# Fitting a minibinder to a Caulobacter Aha1-like protein

The target is a Caulobacter protein with an Activator of Hsp90 ATPase homologue 1/2-like C-terminal domain. Its site combines loops rich in nonpolar residues with helices bearing charged side chains.

Target sequence: MAEPIVSEITVEALPAEVFARFVGDMGRWWPMAYSRGGARFATVHVEPVAGGSWFEVDRDGVESPWGDVRAYDPGHRLVVGFNIAPDRGVEPLERQSEVEFRFEPAGEGTRVIVEHRSLDRHGRGEEAIRQGMASDHGWPLILASFARELRFPRTPALSAS

Starting binder: MEFGPPGNPSIEEILAGEIFHFKRYVREAKEAGNKEREALFKAILKLLQFLLKIAEKIRKENQ

Modelled complex:
């Protein structure tokens, strides 16, 4: 059994808001370097229901799956499959790892925890994925990108006043 | 495809992604009329663009 990759940050907002921004606005903050589209990357979506999809869309509207939504508990956690092979191909289900995002109260803020587990399911690809995602520029950088988005408050759509 | 393995992108790829997001932040701060945010995001964007130039130069010298 492979050790999970665990990374976390603490942010100064309540769990419900943090979950809504993390999951609902993922396309605003997710680093495009961690995508199949690369320079063509436009956004990423999480369908808000178990059985839904986690997928990117490029600037031509082409969708590329990242995994299935396995648990969707608003304000608390999201669990998704991770189907990205080292060559950025799509893994079949039996070769997918799993990512859990947890959102736990931490004083007046939220501890955001990512746990990327079952990397051994990728087979030969396990080591390459672990080397990247466990490094300082893997999950820690991805979480730092979210923290950045939260610190720069979303400019609301033009509000009627 | 110019990207490396999942979770191991080049520094140029990381910087390009950050530049893309900060260009959006500048636009949004302008549209909101928030001059302090606009100035901050422009300064960060300028720094990121400078760092990308350095990274590209180092990569060329090592080719």
């Amino acid at each position: 059994m492979a050790e999970p990759i665990v990374s976390e940050i603490t942010v100064e907002a309540l769990p419900a808001e943090v979950f809504a921004r993390f999951v609902g606005d993922m396309g605003r903050w997710w680093p495009m370097a961690y995508s199949r589209g690369g320079a063509r990357f436009a956004t990423v979506h999480v369908e808000p229901v178990a059985g839904g999809s986690w997928f990117e869309v490029d600037r031509d509207g082409v969708e590329s799956p990242w995994g299935d939504v396995r648990a969707y508990d608003p304000g608390h956690r999201l669990v998704v499959g991770f189907n990205i092979a080292p060559d950025r191909g799509v893994e079949p289900l039996e070769r997918q790892s799993e990512v859990e995002f947890r959102f736990e109260p931490a004083g007046e803020g939220t501890r955001v925890i990512v746990e990327h587990r079952s990397l051994d399911r990728h087979g030969r690809g396990e080591e390459a994925i672990r080397q990247g995602m466990a490094s300082d520029h893997g999950w820690p950088l991805i979480l730092a990108s979210f923290a950045r988005e939260l610190r720069f408050p979303r400019t609301p759509a033009l509000s009627a006043s | 495809m110019e990207f490396g393995p999942p979770g191991n992108p080049s520094i140029e790829e990381i910087l390009a992604g950050e530049i893309f997001h900060f260009k959006r932040y500048v636009r949004e701060a302008k549209e909101a009329g928030n001059k302090e945010r606009e100035a901050l995001f422009k300064a960060i964007l300028k720094l990121l663009q400078f760092l990308l130039k350095i990274a590209e130069k180092i990569r060329k010298e090592n080719q």

The 63-residue binder meets the site with an N-terminal loop and two helices. Nothing here is measured in a lab: every structure and every effect comes from computational prediction. Each variant is made from, and compared with, the best design so far, called the template.

## The loop and helices together

What happens when the binder takes Gly7 to Asn and Asn8 to Thr in the loop, Gly17 to Asn in helix 1, and Arg37 to Val in helix 2?

Result: Computed binding goes down. In the template, the first three positions only graze the target, while Arg37 rests against target Phe152 and Pro153. The variant cannot be placed reliably, leaving the cause open.

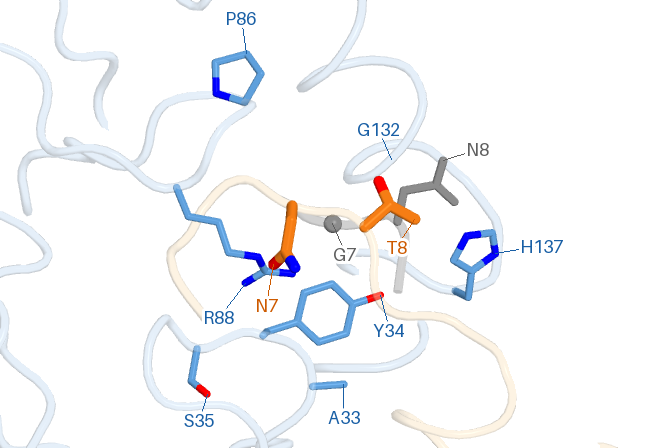
Gly7 to Asn and Asn8 to Thr, overlaid on the template's pose near target Tyr34 and His137, with old side chains gray, new ones orange and target residues blue. Throughout, dashed lines are the polar contacts of just the one model drawn; a bond that most other predictions lack is treated as absent in the text.

What about Phe3 to Ser and Gly7 to Gln in the loop, with Gly17 to Ile and Tyr25 to Ile in helix 1?

Result: The variant ranks lower, and its pose is uncertain. The template's Phe3 touches target Ala33, Gly38 and Arg88, and its Tyr25 hydrogen-bonds to target Arg148 and Glu149. Losing these aromatics may hurt, though neither mutation is isolated.

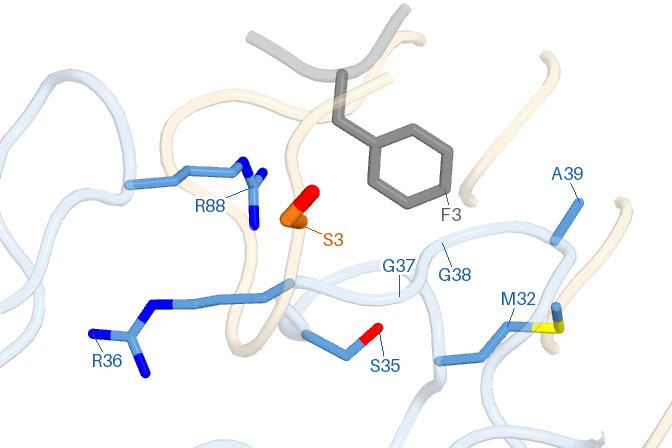
Phe3 to Ser, overlaid on the template's pose near target Gly38 and Arg88.

How does the loop mutation Asn8 to Asp fare alone?

Result: Computed binding is about the same, and the template stays. Asn8 skims target Gly132 and His137. Asp forms a hydrogen bond with that histidine, perhaps only repaying the cost of drawing a carboxylate away from water.

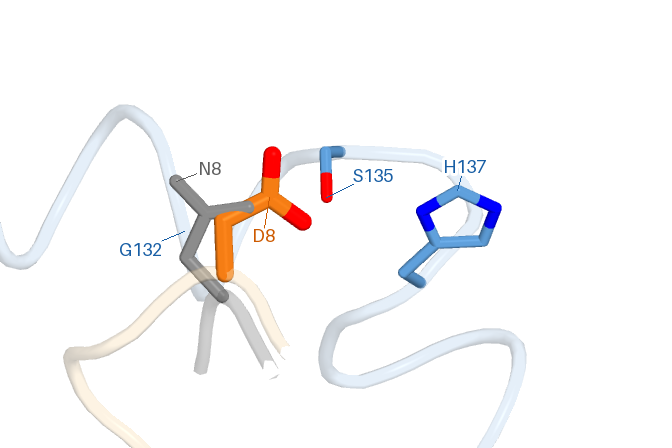
Asn8 to Asp beside target Gly132 and His137.

What follows from Gly7 to Tyr in the loop, Leu15 to Ile and Glu18 to Leu in helix 1, and Phe41 to Tyr in helix 2?

Result: The predicted effect is negative. Leu cannot keep Glu18's salt bridge to target Arg148, and Tyr adds a hydroxyl where Phe41 meets target Phe152. Binder Leu15 has no lasting target contact. Without a dependable pose, no single mutation can be blamed.

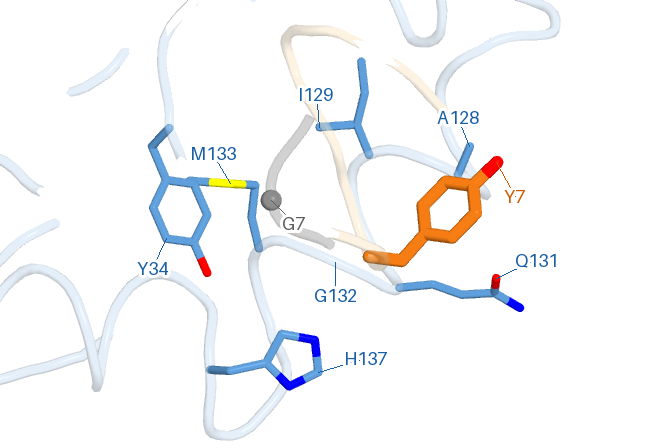
Gly7 to Tyr, overlaid on the template's pose near target Tyr34 and Met133.

And Gly7 to Tyr by itself?

Result: It is predicted to strengthen binding greatly, and this variant becomes the template. Where glycine hardly reaches the target, the ring nestles among target Phe82, Ile84, Pro86, Ile129 and Met133, and the hydroxyl hydrogen-bonds to that Ile84's backbone. Filling this nonpolar pocket probably explains the gain, suggesting that the previous variant suffers from one or more of its other mutations.

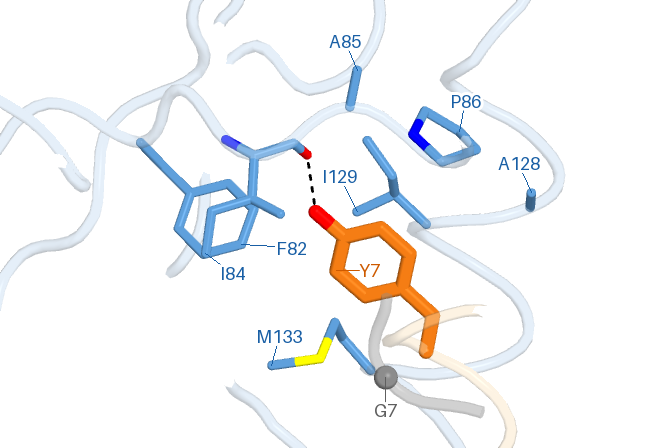
Gly7 to Tyr among target Phe82, Ile84, Ile129 and Met133.

What do Pro5 to Asn and Pro6 to Phe in the loop do alongside His21 to Met and Phe22 to Tyr in helix 1?

Result: Computed binding goes up, and all four carry forward. Pro6 leans only on target Arg88, whereas Phe also reaches target Tyr34, Ser35, Phe82, Ile84 and Pro86, forming a backbone hydrogen bond with that proline. Binder position 5 remains peripheral. Met21 keeps contact with target Trp29 but loses histidine's hydrogen bonds, and Tyr22 keeps target Arg148 but leaves Phe152. Binder Phe6 is a plausible contributor, though untested alone.

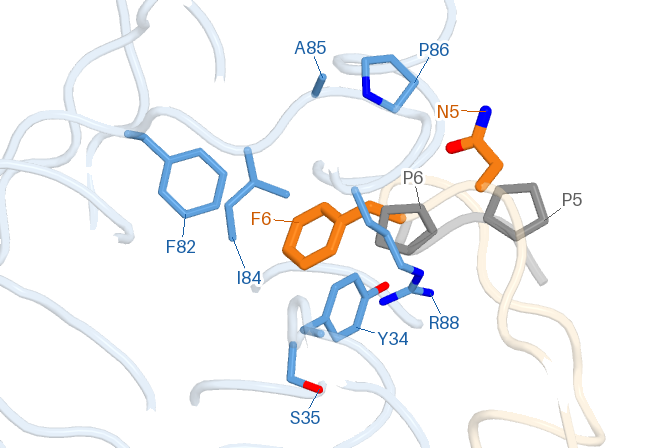
Pro6 to Phe and Pro5 to Asn near target Tyr34, Pro86 and Arg88.

How does Tyr7 to Ile fare with Arg24 to Phe in helix 1 and Phe41 to Ala in helix 2?

Result: The variant ranks far lower. Ile stays in the pocket but lacks the hydrogen bond to target Ile84. Phe24 loses arginine's bond to the target Arg28 backbone and its salt bridge to target Glu149, while Ala41 falls short of target Phe152. Any of these losses could matter.

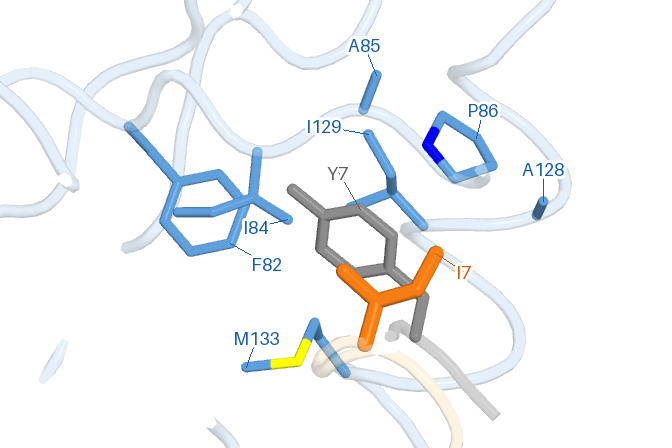
Tyr7 to Ile among target Phe82, Ile84 and Met133.

What comes of Pro9 to Ile in the loop, Ala16 to Phe in helix 1, and Arg37 to Leu in helix 2?

Result: The predicted effect is positive, and all three join the template. Ile9, like proline, lies against target Ala33 and Tyr34. Ala16 scarcely reaches target Met32, whereas Phe covers both it and target Ala39. Leu37 gives up arginine's contacts around target Phe152, so added nonpolar burial elsewhere may outweigh that loss.

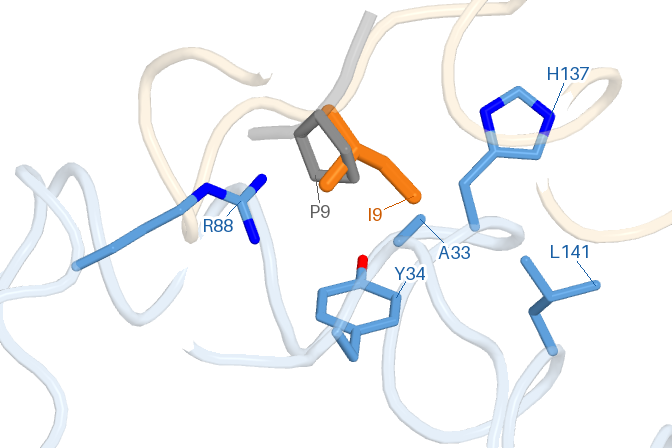
Pro9 to Ile beside target Ala33 and Tyr34.

## Nonpolar contacts and the interface rim

Does Phe20 to Leu in helix 1 change the ranking?

Result: The variant ranks about level and is not kept. Both side chains touch target Met32, which apparently needs no aromatic partner at this position.

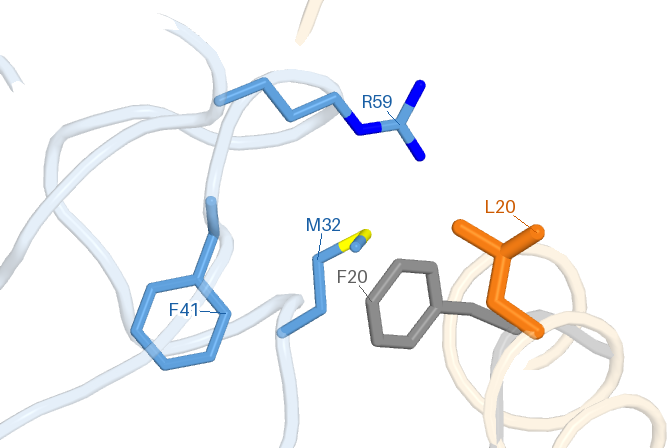
Phe20 to Leu near target Met32 and Phe41.

What does Tyr7 to Phe do in the loop?

Result: It is predicted to weaken binding sharply. The ring keeps its pocket neighbours, but the hydrogen bond to target Ile84 disappears, as do some contacts of binder Phe3, Asn5 and Phe6. Since only the hydroxyl is removed, its bond probably anchors the loop.

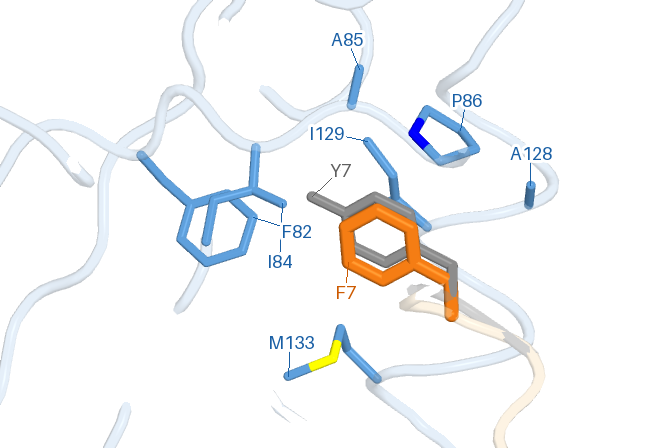
Tyr7 to Phe among target Phe82, Ile84 and Pro86.

What about Met1 to Trp at the binder's N terminus?

Result: This is expected to hurt. Met brushes target Ala39, while Trp finds no stable partner. Binder Asn5 also loses touch with target Pro86, but these small changes do not clearly explain the drop.

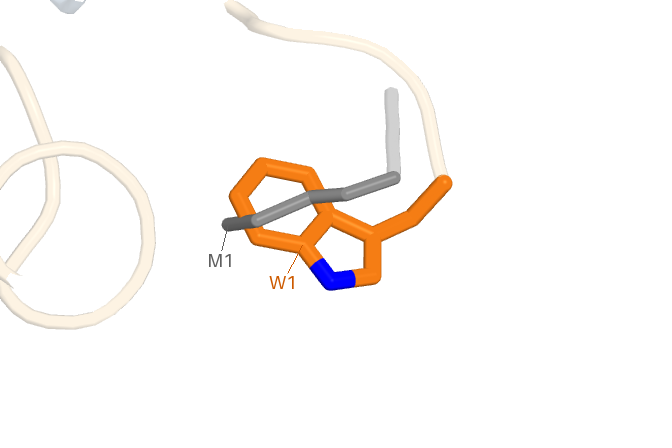
Met1 to Trp, with no target residue close enough to draw.

How does Glu31 to Asp, late in helix 1, compare?

Result: The predicted effect is roughly neutral, so Glu stays. It has no persistent target contact and Asp merely grazes target Leu158, consistent with a position at the rim.

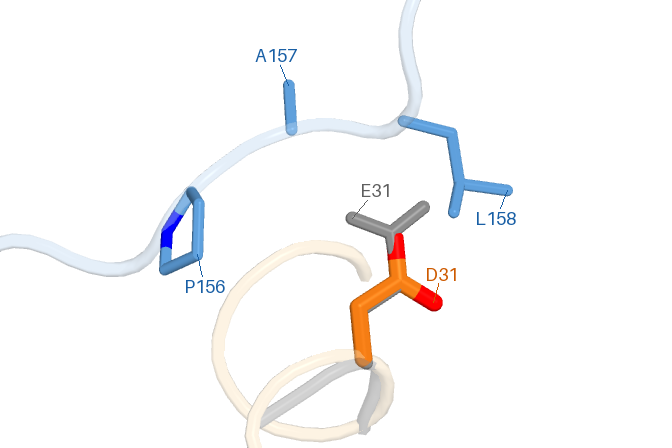
Glu31 to Asp near target Pro156 and Leu158.

What if the loop takes Phe3 to Lys, Tyr7 to Phe and Ile9 to Pro together?

Result: Computed binding goes down. Lys3 leaves the patch around target Met32, Ala33 and Ala39, Phe7 again lacks the bond to target Ile84, and Pro9 keeps isoleucine's partners. The contacts do not explain why the drop is smaller than for Tyr7 to Phe alone.

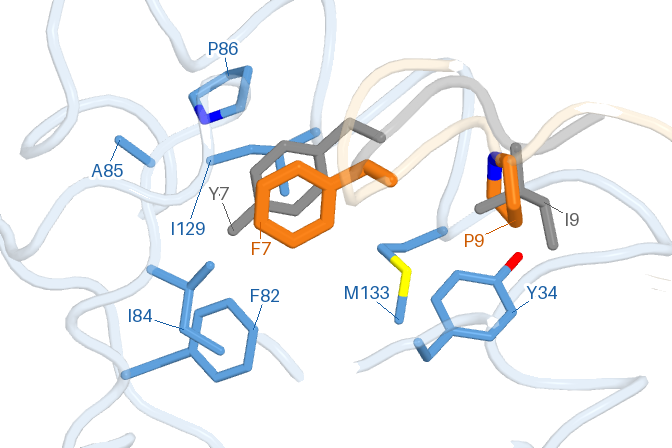
Tyr7 to Phe and Ile9 to Pro near target Tyr34, Ile84 and Met133.

Where does the loop mutation Ile9 to Met rank?

Result: It ranks lower. Met still touches target Ala33 and Tyr34, but binder Tyr7 loses packing against target Ile84 and Ala85, and binder Glu13 loses its salt bridge to target Arg88. A stiffer, branched side chain may support the loop better.

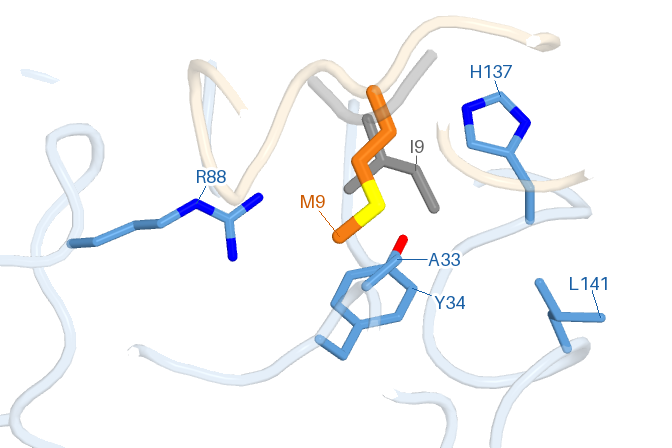
Ile9 to Met beside target Ala33, Tyr34 and Arg88.

What is the effect of Ala32 to Thr near the end of helix 1?

Result: Computed binding holds about steady, and Ala stays. Thr sits more snugly against target Thr155, but contact at this edge seems to add little.

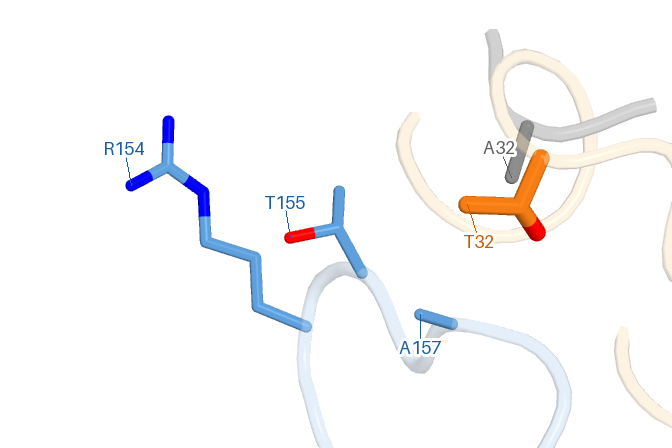
Ala32 to Thr beside target Thr155.

## Along the loop and first helix

How does the loop respond to Asn5 to Leu?

Result: Computed binding goes down steeply. Asn rests on target Pro86, whereas Leu meets target Tyr34 and His137 in a shifted pose, with binder Phe3 leaving target Met32, Ala33 and Gly38. The nonpolar side chain may draw the loop into a less favorable arrangement.

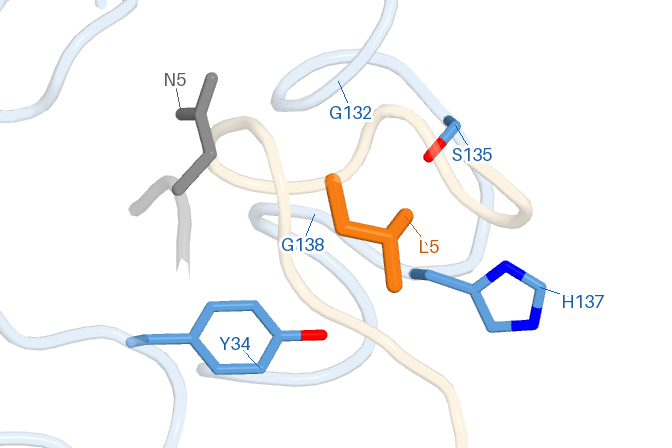
Asn5 to Leu near target Tyr34 and His137, with the template overlaid on the variant's pose.

What happens with Glu28 to Pro in helix 1?

Result: It is predicted to weaken binding. The salt bridge to target Arg28 vanishes, and binder Arg24 loses its hold on that same residue. Proline has no charge and may also distort the helix.

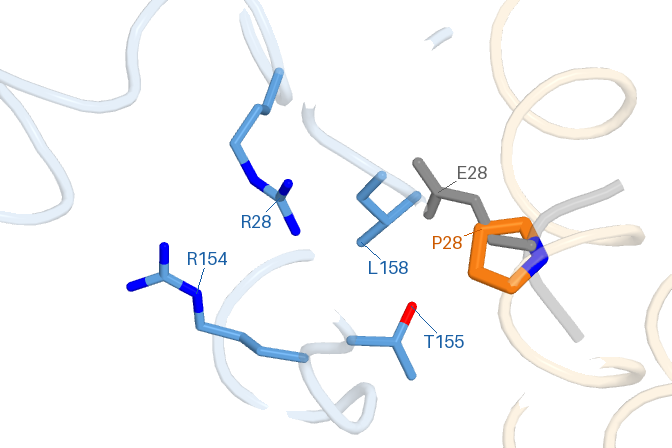
Glu28 to Pro near target Arg28 and Thr155.

## The whole interface

The best design is the standing template, which ranks far higher than the start and has a confidently predicted interface. It carries Pro5 to Asn, Pro6 to Phe, Gly7 to Tyr, Pro9 to Ile, Ala16 to Phe, His21 to Met, Phe22 to Tyr and Arg37 to Leu.

Final binder: MEFGNFYNISIEEILFGEIFMYKRYVREAKEAGNKELEALFKAILKLLQFLLKIAEKIRKENQ

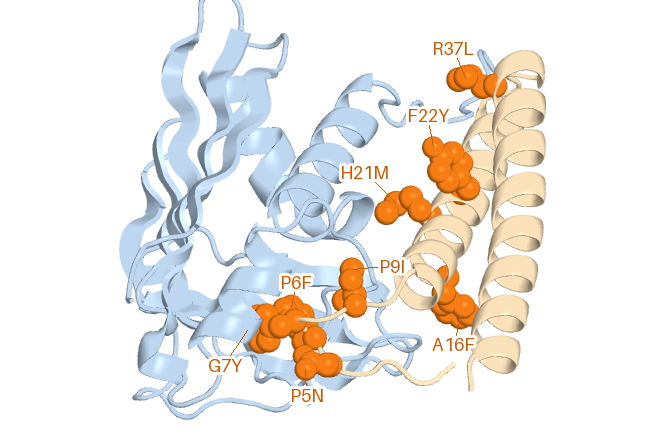
The final complex, with the target pale blue, the binder pale orange and side chains that differ from the start as orange spheres.

Above all, the predictions favor tyrosine at binder position 7, filling the nonpolar pocket while bonding to the target Ile84 backbone. Nearby they prefer Asn over Leu at 5 and Ile over Met at 9. Aromatic rings at 3, 6 and 16 cover the target's loops, though their support comes only from combined mutations.

Along helix 1, the modelled interface pairs acids at 13, 18 and 28 with target Arg88, Arg148 and Arg28, and accepts Phe or Leu at 20. Binder Arg24, Tyr25 and Phe41 add hydrogen bonds and packing. The predictions argue against removing the Tyr7 hydroxyl or placing Trp at 1 or Pro at 28, and show little gain from the modest mutations at 8, 31 and 32.